The starting design was a nanobody (VHH) of 114 residues, set against a transcobalamin-like C-terminal domain-containing protein from Loigolactobacillus. All structures and binding effects described here are predictions, and none were measured.

Target sequence: MQKLVKITTIFTLSVGLLGASAQPVAAAKAKTVKAQITLTVDHKKVSTKKVTTTSKQTLMKVMKQHYQIKEDNGMITAINGHKQNTKAQKYWLYKINGKDATKGAAATYLKNNDKVSFTLNASK

Starting nanobody: QVQLVETGGGLVQPGGSLRLSCTASGFPLRLFATTWYRQAPGKQRELVAVIGRNGDGTNYTDSVRGRFTISRDNTKNMVYLQMNSLKPEDTAVYYCNVVGFRSWGQGTQVTVSS

Predicted structure:
Amino acid sequence: MQKLVKITTIFTLSVGLLGASAQPVAAAKAKTVKAQITLTVDHKKVSTKKVTTTSKQTLMKVMKQHYQIKEDNGMITAINGHKQNTKAQKYWLYKINGKDATKGAAATYLKNNDKVSFTLNASK
Amino acid sequence: QVQLVETGGGLVQPGGSLRLSCTASGFPLRLFATTWYRQAPGKQRELVAVIGRNGDGTNYTDSVRGRFTISRDNTKNMVYLQMNSLKPEDTAVYYCNVVGFRSWGQGTQVTVSS
């Protein structure tokens, strides 16, 4: 015996639109994304923030809205005055849900419930 | 300071070989898939070859398959493109890139003269 299943289209309204730029009328496709961003410097956690953004905002834009960011060529080189040091092989790198990022933050989009961990440590 | 620098281009006769190098500075290339592109005069930049961060997942555009080999040495922060059996249509500026970069390097000129 089969029940008739109604297909309900759920429209998720985007909240927390960022910047002053005009959004297209099709912004109804953007989904609200809630994520957690943790910063660790020299093996010490220095910040944890819960952020709300959309599925159409890059991680770079999210970081610039919540922290003081310096970037070079799409890669983050400083967060809140904590600068990377290439001579010491000390880089700002990030993981999403425990997995190393494979793209620069300017090309990365978050999914709901993502846990993002930015770490500034000397590489081994 | 964050950049990829392309080297190894030059003038070569048809049927010859060249090895291009892509050297990263300011970030650890070992975490990123890397792609070679090329741009011939008056044409759009096109994908040539891609390699995954572990040296797997290689792929090539059809016109170079079997002639070009992409490889990497993560201990040197480098990716390579070995180009064999070069043809005049391979003449282009060659670029390497990673997803998320905002700008292209200068590239390296490959000229295959008939």

Residues are numbered sequentially along each chain, not by an antibody scheme. The nanobody sat mainly on its CDR1 and CDR3 loops. In CDR1, Phe27 and Phe32 lay against the target's Met75, Pro28 against its Tyr91 and Leu93, and Leu31 against Leu93. In CDR3, Phe101 covered the target's Asn73 and Met75, Arg102 formed a salt bridge with its Glu71, and Val99, Arg102 and Ser103 made backbone hydrogen bonds. Framework Val2 reached the target's Asp72, Asn73 and Met75, while Arg53 in CDR2 touched its Asp100.

Each design below was built on the best one so far, the baseline, and compared with it.

## Design 1: Leu31Pro and Phe32Tyr

Predicted binding after Leu31Pro and Phe32Tyr, both in CDR1, was better than that of the starting design. Pro31 still touched the target's Leu93, and Tyr32 kept the old ring's contacts with Met75, Thr102 and Lys103. The binder's Arg30 lost a hydrogen bond to the target's Ser123. The contacts don't explain the gain, though proline may have stiffened the loop. Both substitutions were carried forward.

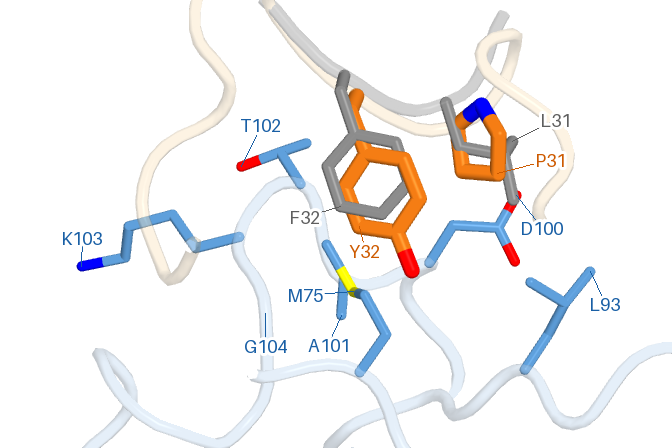
Leu31Pro and Phe32Tyr near the target's Met75, Leu93, Thr102 and Lys103, with old side chains in gray, new ones in orange and target residues in blue. Only one of the repeated predictions is pictured each time, with dashes for its possible hydrogen bonds; the text goes by what most predictions agree on, which may be fewer bonds.

## Design 2: Arg102Lys

The modelled interface after Arg102Lys in CDR3 was plausibly less stable. Lysine kept the salt bridge to the target's Glu71 and the backbone bonds to Asn73, and still sat near the like-charged Lys64, but it no longer packed against Glu71. Arginine's broad, flat tip probably offers something here beyond charge. Arg102 stayed.

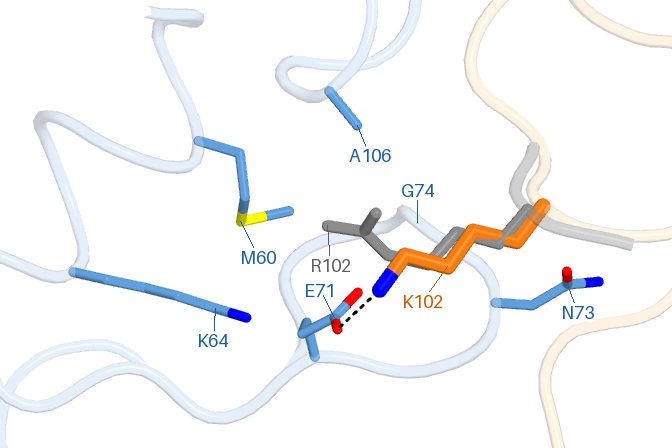
Arg102Lys with the target's Lys64, Glu71, Asn73 and Gly74.

## Design 3: Gly26Ala and Ser103Gly

Together, Gly26Ala in CDR1 and Ser103Gly in CDR3 seemed to hurt predicted binding badly. Ala26 preserved the backbone hydrogen bond to the target's Gln84. Gly103, however, lost serine's hydrogen bonds to the target's Asn73, and the binder's Val2 and Arg102 also loosened there. That suggests a frayed network around Asn73, although neither substitution was tested alone. Both were dropped.

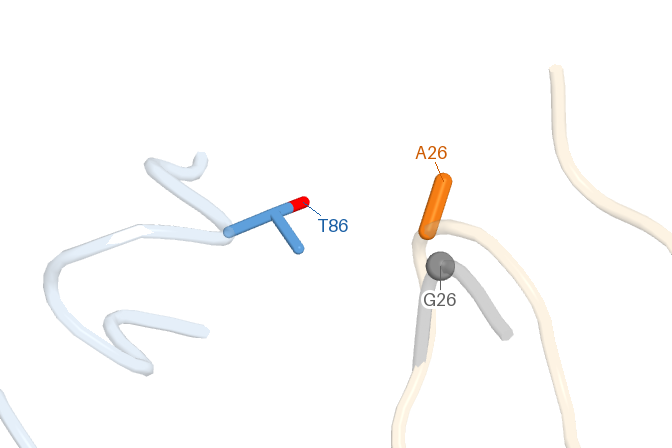
Gly26Ala beside the target's Thr86.

## Design 4: Arg53Asp

In the Arg53Asp variant, the binder's computed hold on the target was stronger. In the baseline, this CDR2 arginine had formed a salt bridge and a hydrogen bond with the target's Asp100 and rested against Asp100 and Thr102. Aspartate gave all that up and put a negative charge near another.

But the binder's Arg30 took over the salt bridge, Pro31 settled against the same target aspartate, and Tyr32 reached the target's Leu93. Removing a bulky competitor for Asp100 may have let CDR1 seat more closely. This became the baseline.

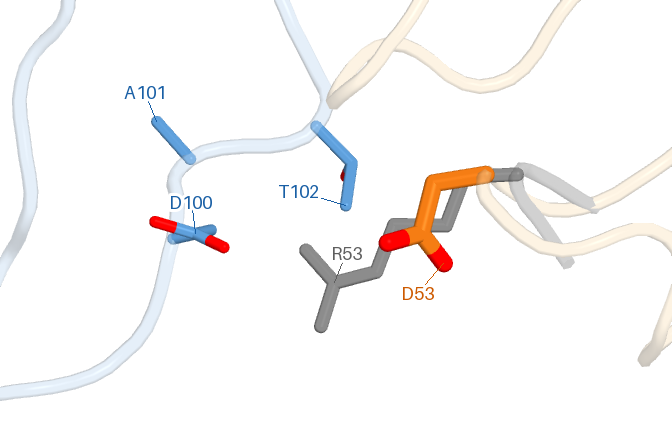
Arg53Asp with the target's Asp100, Ala101 and Thr102.

## Design 5: Pro28Met

Given Pro28Met in CDR1, the binder was expected to bind the target worse. Methionine still met the target's Tyr91 and Leu93, but the nanobody moved. Arg30 and Pro31 let go of the target's Asp100, and Tyr32 left its Leu93. A long, flexible side chain apparently could not position the loop as proline had, and Pro28 was kept.

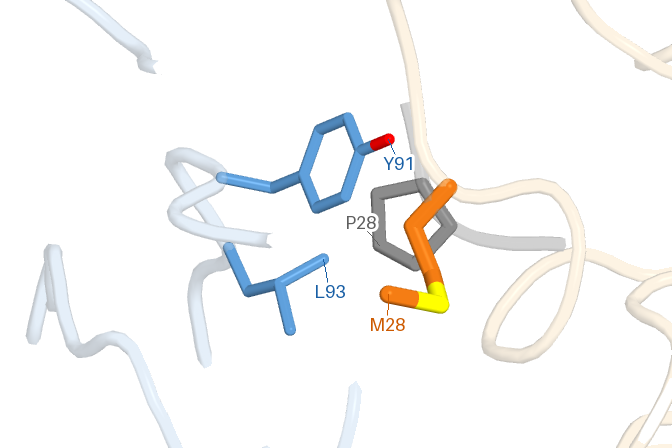
Pro28Met with the target's Tyr91 and Leu93, the old binder laid onto the new pose.

## Design 6: Val98Ala and Arg102Tyr

The variant with Val98Ala and Arg102Tyr, both in CDR3, was predicted to bind far less tightly than the baseline. It could not be placed reliably on the target, so its contacts are unknown. Val98 had touched the target's Met75, and Arg102 had paired with its Glu71. Shrinking one and neutralizing the other could each have been costly. Neither substitution was kept.

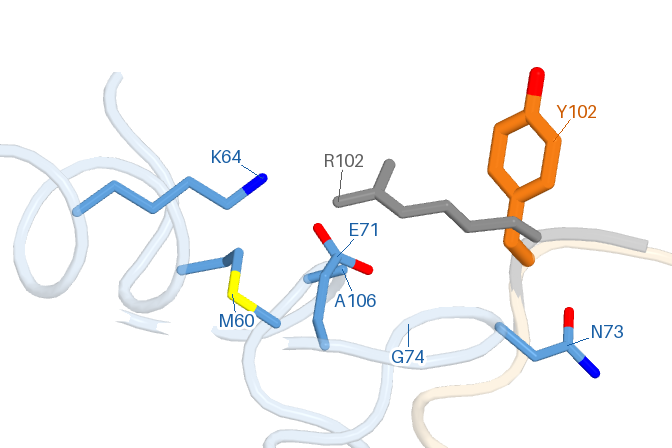
Arg102Tyr near the target's Lys64, Glu71 and Asn73, the variant laid onto the baseline's pose.

## Design 7: Pro31Arg

Computed binding after Pro31Arg in CDR1 was worse than the baseline's. Arg31 kept contact with the target's Leu93 and formed a salt bridge with its Asp100. However, the binder's Arg30 lost its own bridge and returned to the target's Ser123, while Val98 came away from the target's Met75. The new bridge merely replaced an existing one, perhaps at the cost of proline's rigidity. Pro31 stayed.

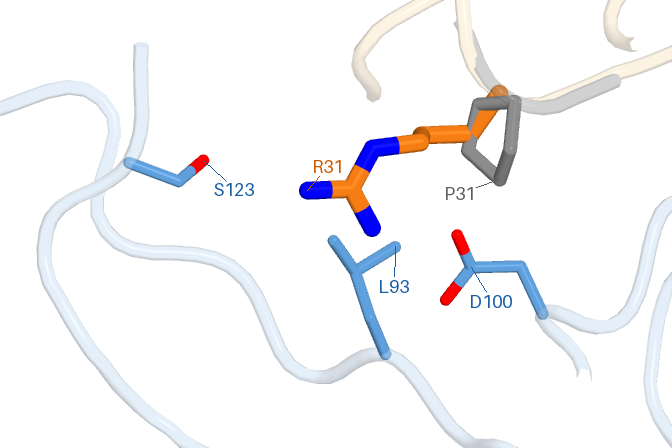
Pro31Arg with the target's Leu93, Asp100 and Ser123, the old binder laid onto the new pose.

## Design 8: Pro28Ser

After Pro28Ser, the predicted interface was plausibly much less stable. Where proline had nestled against the target's Tyr91 and Leu93, serine made no lasting contact, and the nanobody adopted another orientation. Methionine had retained those contacts and suffered less, which suggests that this spot needs a nonpolar surface as well as proline's shape. Serine was discarded.

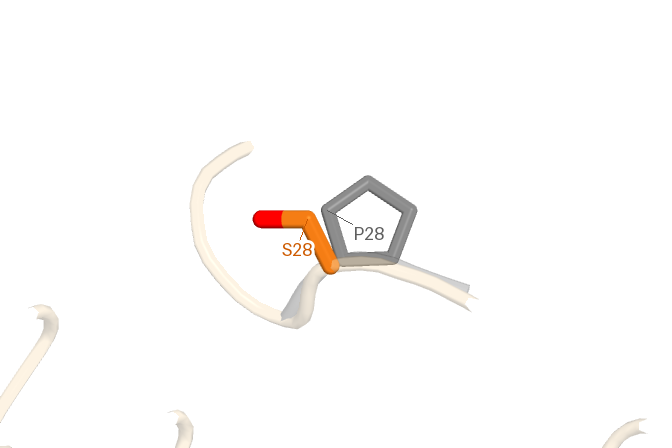
Pro28Ser, with the old binder laid onto the new pose and no target residue near enough to draw.

## Design 9: Tyr32Trp and Arg102Tyr

Pairing Tyr32Trp in CDR1 with Arg102Tyr in CDR3 seemed to damage modelled binding severely, and no dependable placement emerged. Tyr32 had fitted among the target's Met75, Leu93, Thr102 and Lys103, where tryptophan may be too large. Yet Arg102Tyr, which cannot form the salt bridge to the target's Glu71, also appeared in design 6 and could account for both results. The baseline stood.

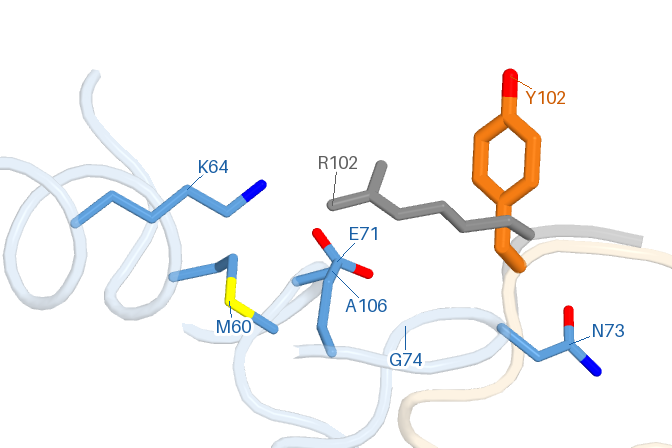
Arg102Tyr beside the target's Glu71, Asn73 and Gly74, the variant laid onto the baseline's pose.

## Design 10: Phe101Gln

With Phe101Gln in CDR3, the binder's predicted grip was much weaker. The phenyl ring had covered the target's Asn73 and Met75, which glutamine only grazed. The nanobody shifted, taking Pro28, Pro31 and Val98 off the target's Leu93, Asp100 and Met75, respectively. A flexible polar chain was probably a poor replacement for a flat hydrophobic face beside methionine. Phe101 remained.

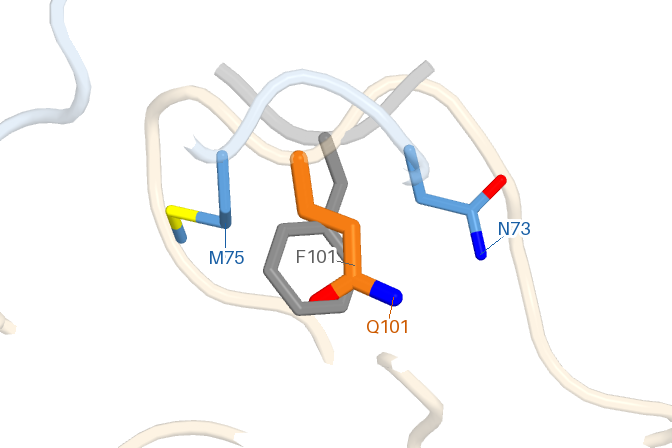
Phe101Gln with the target's Asn73 and Met75, the old binder laid onto the new pose.

## Design 11: Gly100Val and Phe101Leu

Given Gly100Val and Phe101Leu in CDR3, the binder was expected to bind far worse. Gly100 had brushed the target's Asn73, Gly74, Gly104, Ala106 and Ala107. Neither new residue held a consistent contact, and as the binder moved, CDR1 lost contacts with the target's Asp100 and Met75. Valine may have crowded a tight space, or leucine may have failed to replace the ring. Both were set aside.

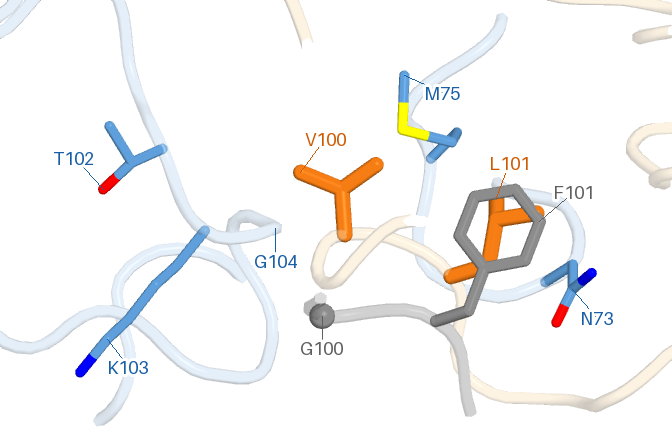
Gly100Val and Phe101Leu near the target's Asn73, Met75 and Gly104, the old binder laid onto the new pose.

## Design 12: Phe27Gly

Taken alone, Phe27Gly in CDR1 was predicted to bind much less tightly than the baseline. The ring's contact with the target's Met75 vanished, and glycine only skimmed its Tyr91. The binder slid, with Pro28 leaving the target's Leu93 and Val98 leaving its Met75. The ring probably both covered the methionine and braced the loop, and it was retained.

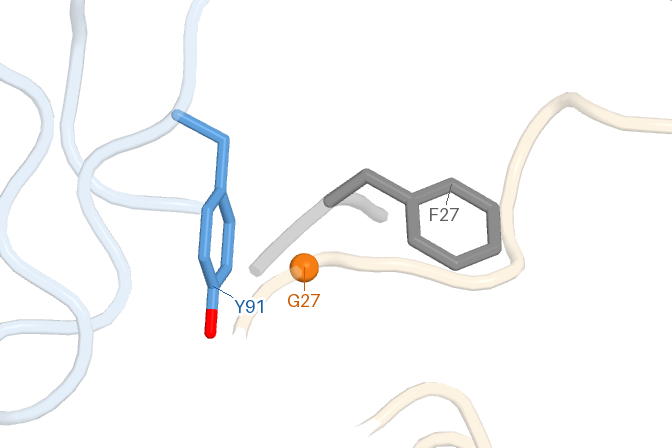
Phe27Gly with the target's Tyr91, the old binder laid onto the new pose.

## Design 13: Phe27Tyr and Arg102Gly

Modelled binding after Phe27Tyr in CDR1 and Arg102Gly in CDR3 was far worse than the baseline's. The nanobody sat in a different arrangement, with Tyr27 off the target's Met75 and Gly102 off its Glu71, Asn73 and Gly74. Since even lysine had fallen short at position 102, losing that side chain is a likely cause, but tyrosine's added hydroxyl may have contributed. Neither was carried forward.

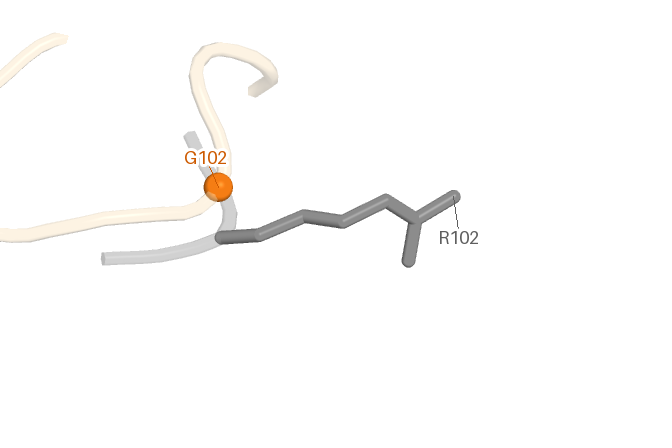
Arg102Gly, with the old binder laid onto the new pose and no target residue within drawing range.

## Design 14: Pro31Leu

The computed interface after Pro31Leu, which restored the starting residue, was plausibly less stable. Leucine touched the target's Leu93 but not its Asp100, and the binder moved. Arg30 traded the target's Asp100 for Ser123, Tyr32 left the target's Leu93, and Ala33 lost a backbone hydrogen bond with its Thr102. This isolated proline's benefit in the current baseline and, like design 7, suggested that it shapes CDR1. Pro31 was kept.

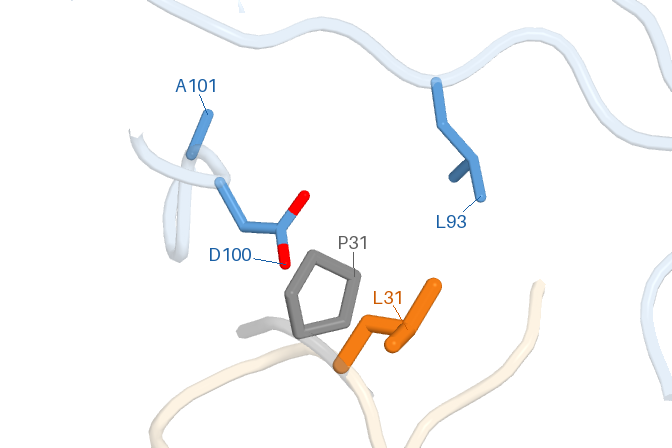
Pro31Leu with the target's Leu93, Asp100 and Ala101.

## Design 15: Arg30Leu and Val98Ile

Arg30Leu in CDR1 with Val98Ile in CDR3 seemed to hurt predicted binding. Leu30 could not form the salt bridge to the target's Asp100 and found no other partner, while Ile98 kept valine's contact with its Met75. Pro31 also left the target's Asp100, and Val2 its Asn73, despite some new contact from the binder's Asp53 and Ser103. The lost bridge is a plausible cause, but was not isolated. Both substitutions were dropped.

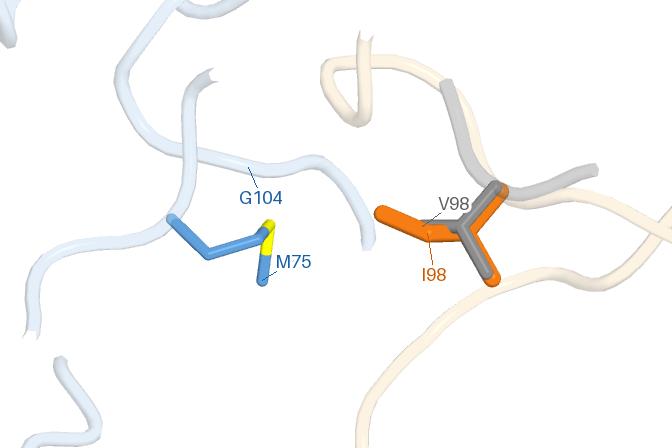
Val98Ile with the target's Met75 and Gly104.

## Design 16: Pro31Gly and Ala33Pro

In the variant with Pro31Gly and Ala33Pro, both in CDR1, the modelled hold was far weaker. Gly31 left the target's Leu93 and Asp100, only brushing Ala101 and Thr102. Pro33 touched the target's Thr102 but lost alanine's backbone hydrogen bond to it, possibly because proline has no amide hydrogen. The binder's Pro28, Arg30 and Tyr32 lost contacts too. Either substitution could have distorted the loop, and neither was kept.

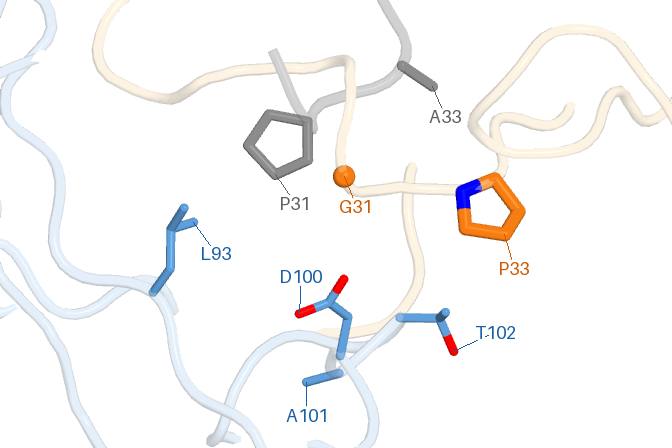
Pro31Gly and Ala33Pro with the target's Leu93, Asp100, Ala101 and Thr102.

## Design 17: Phe101Asn

Given Phe101Asn in CDR3, the binder was expected to bind much worse. Asparagine still touched the target's Met75 but not its Asn73. The nanobody shifted, and Val2 also lost the target's Asn73, although Ser103 settled against it. As with glutamine, a polar amide seemed unable to stand in for the ring, so the baseline was unchanged.

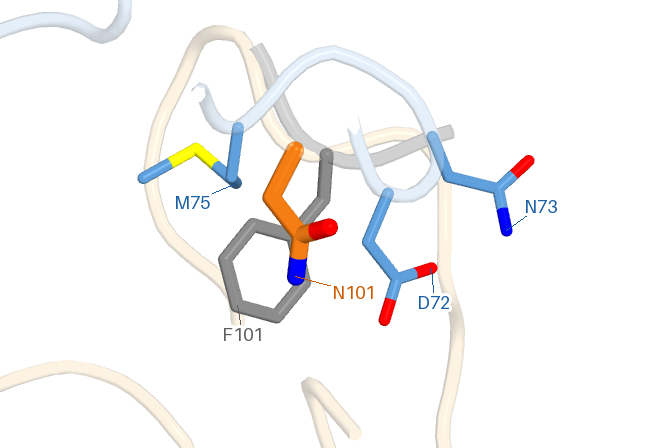
Phe101Asn with the target's Asp72, Asn73 and Met75, the old binder laid onto the new pose.

## The final design

The best overall was design 4, carrying Leu31Pro, Phe32Tyr and Arg53Asp. It was predicted to bind far better than the starting nanobody, with a confidently modelled interface.

Final nanobody: QVQLVETGGGLVQPGGSLRLSCTASGFPLRPYATTWYRQAPGKQRELVAVIGDNGDGTNYTDSVRGRFTISRDNTKNMVYLQMNSLKPEDTAVYYCNVVGFRSWGQGTQVTVSS

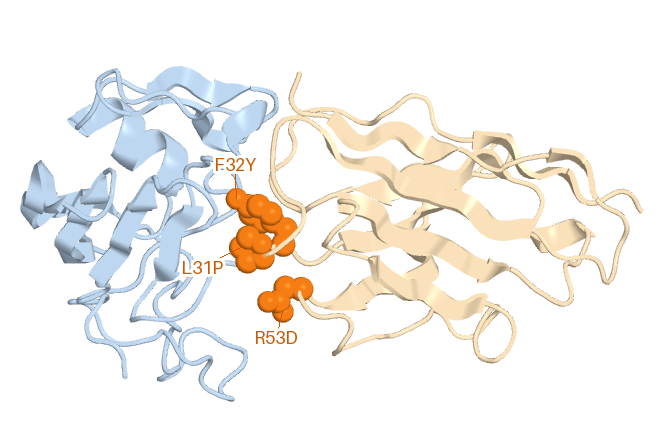
The whole final complex, with the target in pale blue, the binder in pale orange and side chains that differ from the start as orange spheres.

## What this target wants

The predictions favored nonpolar cover over the target's Met75, supplied by the rings of the binder's Phe27, Tyr32 and Phe101, along with Val2 and Val98. Beside the target's Tyr91 and Leu93, they favored a compact, rigid CDR1, with prolines at binder positions 28 and 31.

At the target's Glu71, the preferred partner was the binder's Arg102, which even lysine did not match. At its Asp100, the favored arrangement was a salt bridge from the binder's Arg30, with aspartate rather than a competing arginine at position 53. The best model also held hydrogen bonds from the binder's Val2, Arg102 and Ser103 to the target's Asn73, from Ala33 to its Thr102, and from Val99 to its Gly104.

The predictions argued against polar amides at binder position 101, stripping the ring from 27, and replacing either CDR1 proline. Added bulk at binder position 100, proline at 33 and glycine at 103 also look risky, though each was tried only alongside another substitution.